A tryptophan, set in a helix near leucine and valine side chains, is the most distinctive residue of this site on the flagellar protein FliT from a Poribacteria bacterium. The binder is a 125-residue nanobody, and both chains are numbered sequentially. All structures and effects here come from computation rather than experiment.

Target: MPFTHFWIMQLLTPQSDRAPVRIEGSSDAERYRNTLNRWKAASESQITALEAADWDAFGEAMTYKDEVLVAWGREGIEVATLEKAADAATRGEWAALVEAIGELDAKAADIIQRVMAELRGSLRQFEFERRVMRSYQSLPEQVTPSYHDKKY

Starting nanobody: EVQLVESGGGLVQPGGSLRLSCAASGVTSSILLSGWFRQAPGKGREFVATHSNHILLIRTNYADSVKGRFTISRDNAGNSVYLQMNSLRAEDTAVYYCLFYVFVRSGSYRFPAYWGQGTQVTVSS

Structure prediction before any mutation:
Amino acid sequence: MPFTHFWIMQLLTPQSDRAPVRIEGSSDAERYRNTLNRWKAASESQITALEAADWDAFGEAMTYKDEVLVAWGREGIEVATLEKAADAATRGEWAALVEAIGELDAKAADIIQRVMAELRGSLRQFEFERRVMRSYQSLPEQVTPSYHDKKY
Amino acid sequence: EVQLVESGGGLVQPGGSLRLSCAASGVTSSILLSGWFRQAPGKGREFVATHSNHILLIRTNYADSVKGRFTISRDNAGNSVYLQMNSLRAEDTAVYYCLFYVFVRSGSYRFPAYWGQGTQVTVSS
């Protein structure tokens, strides 16, 4: 197996046993808003972690994001249905949260790419990938674990 | 519009294998997360497996009940997700739904989940 494959598998190992994430709310609309707020908070934590080079905190936030999406999936809620039923002010609130999330996650991706570019061609890039980056795991079948021509 | 086409379900004996496929069309941006949920009669929708790509990190997660038996994967283009199910048990009988979260970059950003219509898996002797 490629060496990159082994450390990606290590990154995918759960870091701790914790209570399952549950999406609170008295309505589907409230559950959706709470889900967006949880994701946004995790994205903010990731920016803080990246700025401090705290890779453990970054990875914990990644694990939490996965848990949030799993919990949201259990609700079985169709967002298009919620948006159709919501008034314009509520749709505006949701759109603003989604836009903020997109900006935070794009910023995080930019920071990561700059770090990788600075480490390119060195043993430090190998160690960086081992600690926090690159998927390979106990597979989903990965045809190519790396490089620039993934979907961007 | 995003459309999901699921396939690969069917009737299989305990200990058998099936491979589920879910192909996405109408996607104009990178798929952030894809996965499988299942629903047995009279029960809620339960998590099975996910494949996510967050901030250049690809991760897979599995429900405890399927770890070691099921494997999620995606194709090179990233528009299809698969679930290889081995060592099937009667308790795996359910309708299996694929799920895609799509990051939409043009217009307004959205955090939508798109669901397939489901494919039946029946494990019976």

Each variant is compared with the parent sequence, the best design up to that point.

## Variant 1: H54S

With H54S, which trades a CDR2 imidazole for a small hydroxyl, predicted binding goes down. Neither this variant nor the starting nanobody settles into a reliable pose, so contacts cannot explain the difference. His54 stays in the binder.

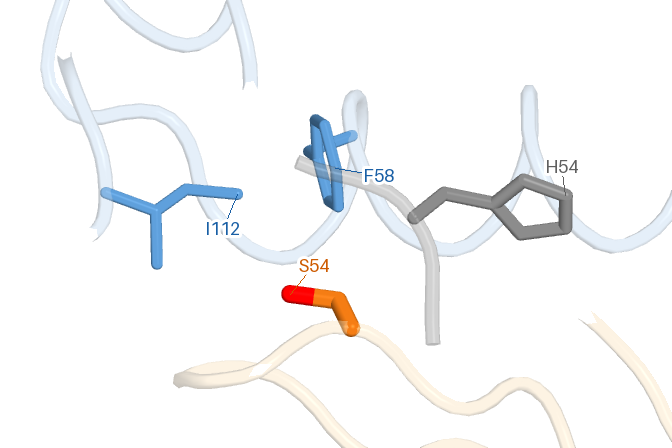
H54S near target Phe58 and Ile112, with the old binder laid onto the new pose (old side chain gray, new orange, target residues blue). In every panel, a dashed line is a polar contact in that particular model; only those that persist from model to model count as bonds in the text.

## Variant 2: Y101I

Computed against the parent sequence, Y101I in CDR3 is strongly positive for binding. Where the tyrosine version has no dependable pose, the isoleucine rests against target Leu69 and Trp72. A compact, branched hydrocarbon probably fits this nonpolar patch more easily than a long phenol. The substitution is carried forward.

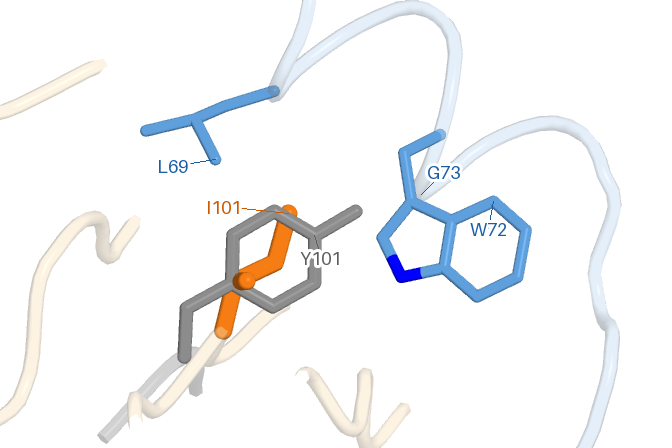
Y101I with target Leu69, Trp72 and Gly73.

## Variant 3: H54Y

What happens to predicted binding with H54Y is that it stays put. Binder His54 lies against target Trp39, Met62 and Lys65 and hydrogen-bonds to Asp66. Tyrosine keeps all this, reaches target Leu69 and adds hydrogen bonds to the backbone of Met62 and Asp66. Meanwhile binder Phe111 loses target Leu36, which may cancel the benefit. The histidine is retained.

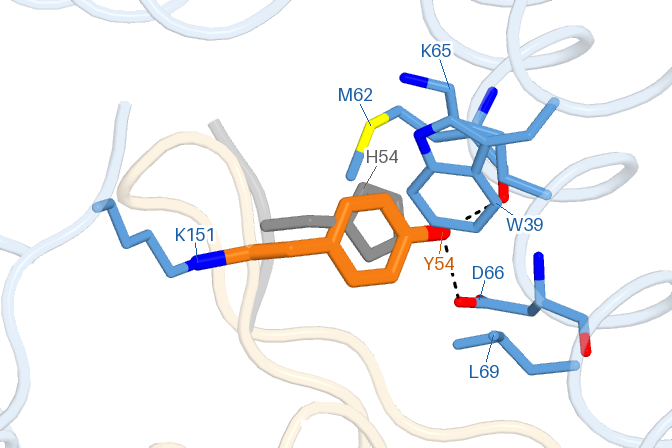
H54Y among target Trp39, Met62, Lys65, Asp66 and Leu69.

## Variant 4: A113N

The computed binding call for A113N is a gain. The CDR3 alanine only grazes target Gly73, whereas asparagine leans on target Trp72 and hydrogen-bonds to the backbone of Ile77, in a neighboring loop. The pose adjusts, and binder Phe111 picks up target Thr35. A short amide seems well suited to a spot where main chain is available for pairing. This variant becomes the parent sequence.

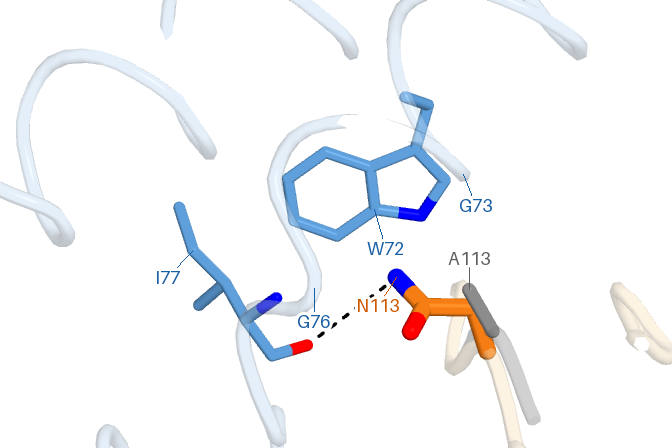
A113N beside target Trp72, Gly73, Gly76 and Ile77.

## Variant 5: L32N/F111D

For L32N/F111D, predicted binding falls sharply. In the parent sequence, CDR1 Leu32 covers target Trp39 and Leu69. CDR3 Phe111 nestles among target Tyr32, Thr35, Leu36, Trp39, Leu69 and Trp72, with backbone hydrogen bonds to Tyr32 and Trp72. The variant has no reliable pose. Burying an amide and a carboxylate in such oily surroundings is probably costly, though their separate effects are unknown. Both are discarded.

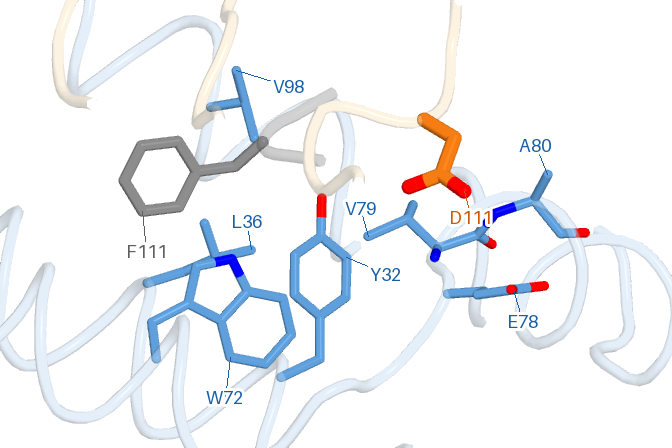
F111D near target Tyr32, Leu36 and Trp72, with the variant laid onto the earlier design's pose.

## Variant 6: R110L

Set against the parent sequence, R110L computes as flat for binding. The CDR3 arginine lies along target Val79 and forms a salt bridge with Glu83. In a shifted pose, leucine instead meets target Leu36, Val98 and Ile101 and makes a backbone hydrogen bond to Tyr32. Binder Ser108 takes over an interaction with target Glu83, while binder Ile101 and Phe103 lose packing. This looks like an even trade, and the arginine stays.

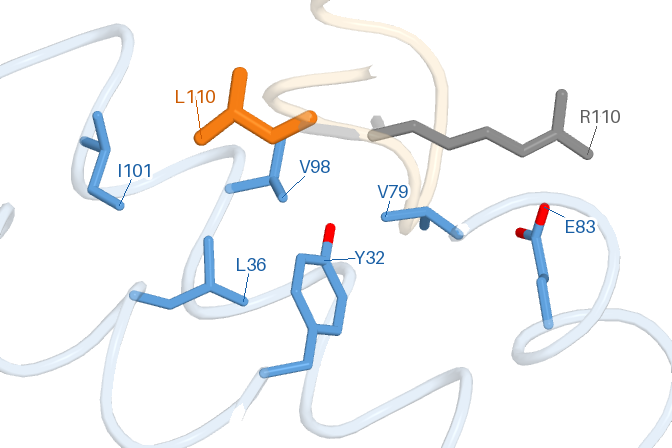
R110L with target Tyr32, Leu36, Val79, Glu83, Val98 and Ile101.

## Variant 7: F111P

What F111P does to modelled binding is to lower it steeply. Proline touches only target Val79, giving up the phenylalanine's hydrophobic cluster and its backbone hydrogen bonds. The pose moves, and binder Ile55 and Leu99 lose contacts too. Proline lacks a backbone NH and constrains the loop, so the damage may involve the main chain as much as the missing aromatic ring. It is not kept.

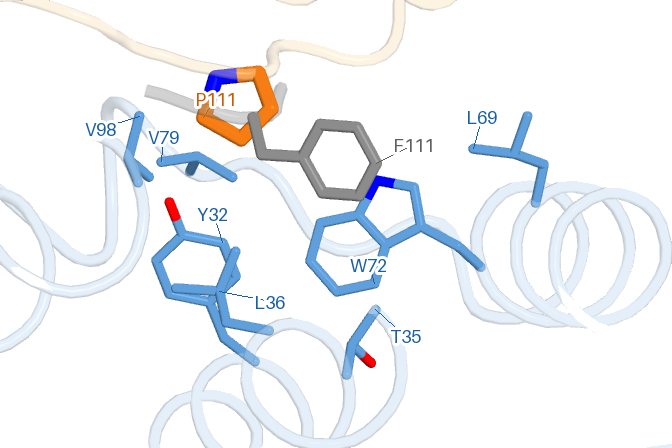
F111P with target Tyr32, Leu36, Leu69, Trp72 and Val79.

## Variant 8: L57Y/F111W

The predicted call for L57Y/F111W is a loss of binding. CDR2 Leu57 sits on target Phe58 and Met62, but tyrosine leaves them for Met133. Tryptophan at 111 keeps much of the hydrophobic cluster, yet loses target Trp72 and the backbone hydrogen bonds. As the pose shifts, binder Leu32 comes off target Trp39 and Leu69. Extra bulk may be displacing the binder, but neither substitution can be singled out. The parent sequence stands.

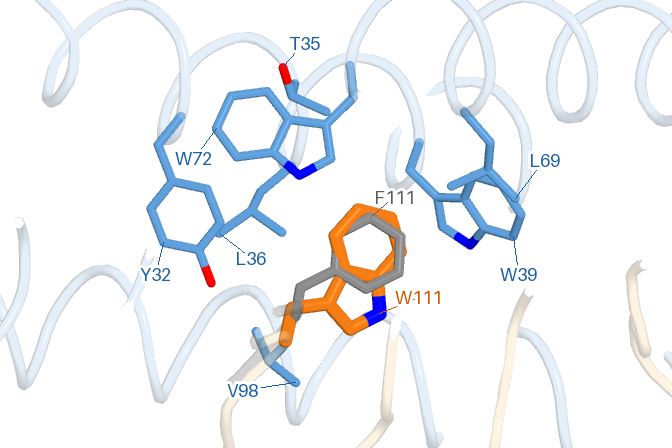
F111W among target Tyr32, Leu36, Trp39, Leu69, Trp72 and Val98.

## Variant 9: N113W

With N113W, binding is predicted to drop a long way. The asparagine's contact with target Trp72 and its hydrogen bond to the Ile77 backbone give way to a model with no trustworthy pose. Since even alanine allows docking, the indole is probably too large for this corner. The binder keeps Asn113.

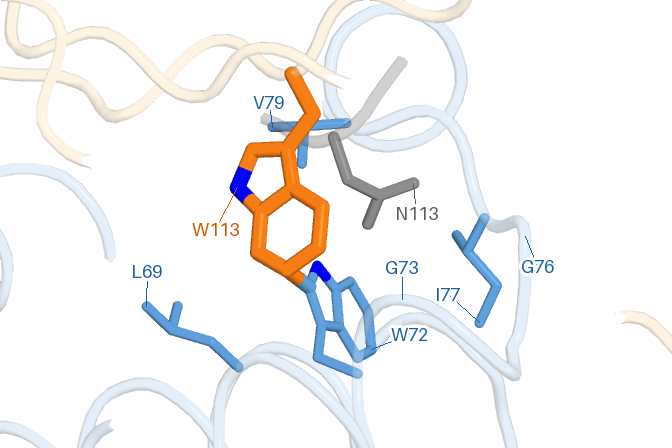
N113W near target Trp72, Gly73, Gly76 and Ile77.

## Variant 10: Y109Q

The computed outcome for Y109Q, relative to the parent sequence, is flat for binding. The CDR3 tyrosine lies on target Ala95, Val98 and Glu99, while glutamine touches Ala80 in a shifted pose. Binder Leu56 and Leu57 gain target Tyr147 and Met133, respectively, and binder Pro112 loses target Val79. The ring appears dispensable, but replacing it brings no advantage, so it remains.

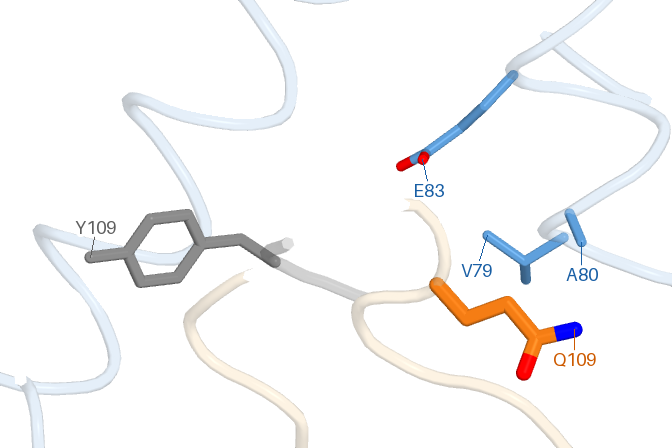
Y109Q near target Val79, Ala80 and Glu83, with the old binder laid onto the new pose.

## Variant 11: I58E/R110G

What happens with I58E/R110G is that predicted binding goes up. Binder position 58, in CDR2, only brushes target Met133 with either side chain. Glycine at 110 surrenders the salt bridge to target Glu83 and makes a backbone hydrogen bond to Tyr32. The pose shifts: binder Tyr109 leaves its old patch, binder Ser108 also bonds to target Tyr32, and binder Arg105 gains a salt bridge to target Glu99 and a hydrogen bond to the Gly102 backbone.

Glycine's flexibility may let CDR3 settle more comfortably, but neither substitution is tested alone, so the credit belongs to the pair. Both are carried forward.

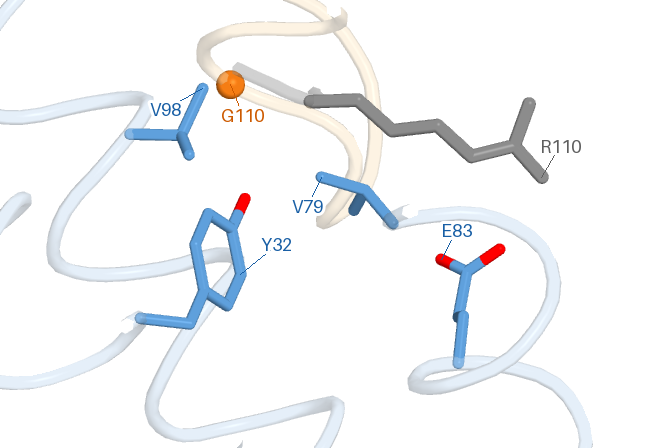
R110G with target Tyr32, Val79, Glu83 and Val98.

## Variant 12: R59H

The modelled binding call for R59H is no change. The CDR2 arginine rests on target Met62, forms a salt bridge with Asp66, and hydrogen-bonds to Thr63 and the Val132 backbone. Histidine, in a shifted pose, meets only target Tyr136, and binder Leu57 loses target Ile112. The contacts do not explain why this costs so little. The arginine is retained.

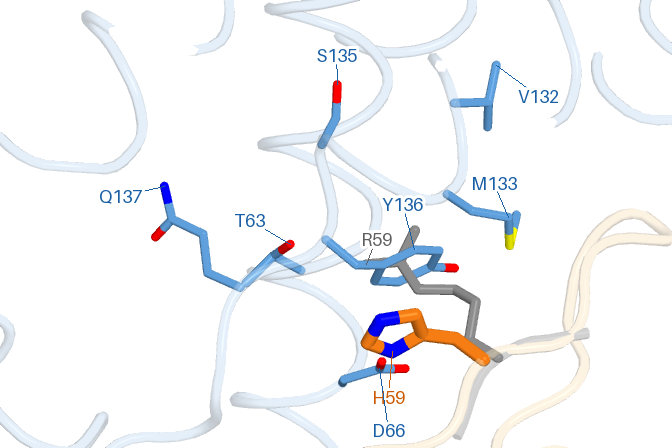
R59H with target Thr63, Asp66, Val132 and Tyr136.

## Variant 13: F111L

With F111L, predicted binding holds steady. Leucine keeps target Leu36 and Trp72, including the backbone hydrogen bond to Trp72, but does not reach Trp39, Leu69 or Ile101. Binder Tyr109 also loses its bonds to target Tyr32 and Glu83. In this parent sequence, a hydrophobic side chain on an ordinary backbone seems sufficient, aromatic or not. Phe111 stays in the binder.

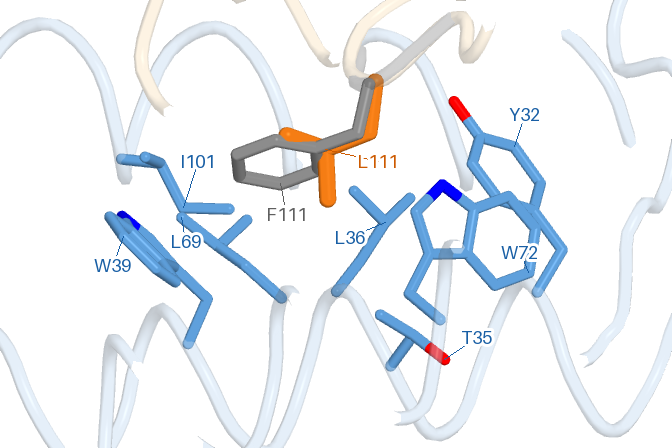
F111L among target Leu36, Trp39, Leu69, Trp72 and Ile101.

## Variant 14: I55F/F103L

Computed against the parent sequence, I55F/F103L is negative for binding. CDR2 Ile55 contacts target Phe58, Met62, Asp105, Ala108 and Ala109; phenylalanine keeps these and adds Ile112. CDR3 Phe103 lies across target Val98, Ile101 and Gly102, where leucine finds no lasting contact. The pose shifts, binder His54 exchanges its hydrogen bond to target Asp66 for one to Lys65, and binder Leu56 loses target Ala109 and Gln113. The pair is not adopted.

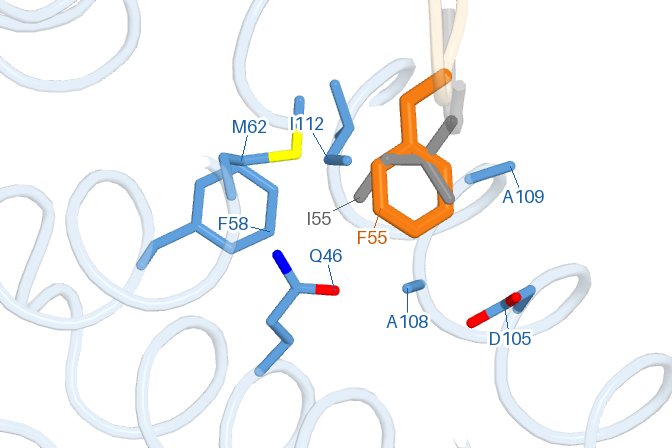
I55F, within the double substitution, with target Phe58, Met62, Asp105, Ala108, Ala109 and Ile112.

## Variant 15: I55F

What happens to predicted binding with I55F alone is that it stays put. The ring again adds target Ile112, and binder His54 and Leu56 change contacts as before, so gains and losses seem to balance. That points to F103L as the likely liability in the previous pair, perhaps because leucine cannot match a flat ring lying over target Gly102. The parent sequence is unchanged.

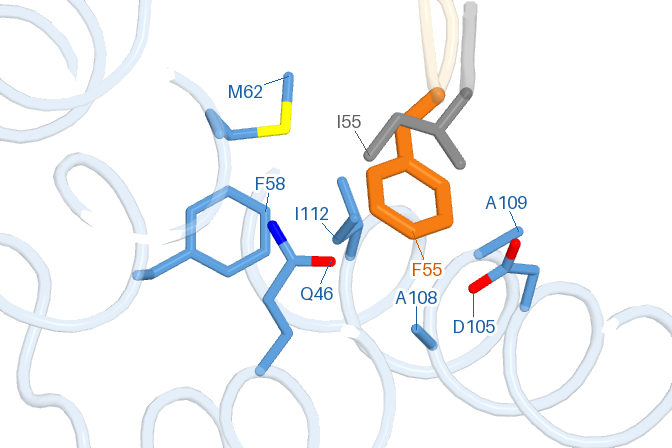
I55F alone with target Phe58, Met62, Asp105, Ala108, Ala109 and Ile112.

## What the target asks of a binder

The best design, from variant 11, carries I58E/Y101I/R110G/A113N. It has a confidently modelled interface and is predicted to bind far better than the starting nanobody.

Final sequence: EVQLVESGGGLVQPGGSLRLSCAASGVTSSILLSGWFRQAPGKGREFVATHSNHILLERTNYADSVKGRFTISRDNAGNSVYLQMNSLRAEDTAVYYCLFIVFVRSGSYGFPNYWGQGTQVTVSS

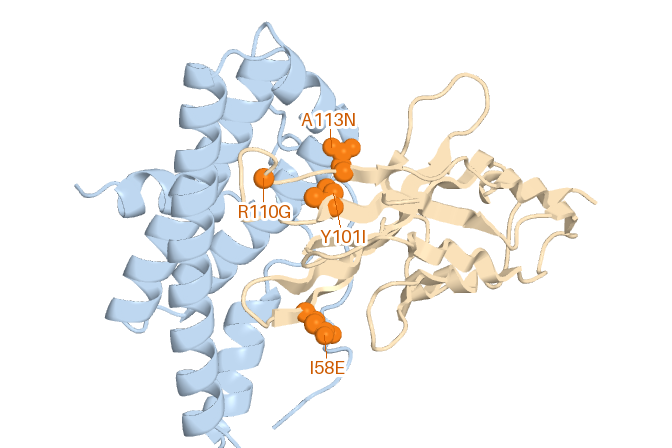
The final complex, with the target pale blue, the binder pale orange and side chains that differ from the start as orange spheres.

The predictions favor well-fitted hydrophobic cover for target Leu36, Trp39, Leu69 and Trp72. The binder supplies it with Leu32, a compact Ile101, and phenylalanine or leucine at 111, whose backbone bonds to target Trp72. They also favor a short amide at binder position 113 for the target's Ile77 backbone, and probably an aromatic ring at 103 over target Val98, Ile101 and Gly102.

In CDR2, hydrophobic residues at 55 and 57 cover target Phe58 and Met62, while histidine or tyrosine at 54 bonds to target Asp66. Binder Gly110 is favored in combination with Glu58, and the salt bridges from the binder's original Arg59 and Arg110 appear replaceable.

The models argue against tyrosine at binder position 101, proline at 111 and tryptophan at 113, and against making 32 and 111 polar together or enlarging 57 and 111 together.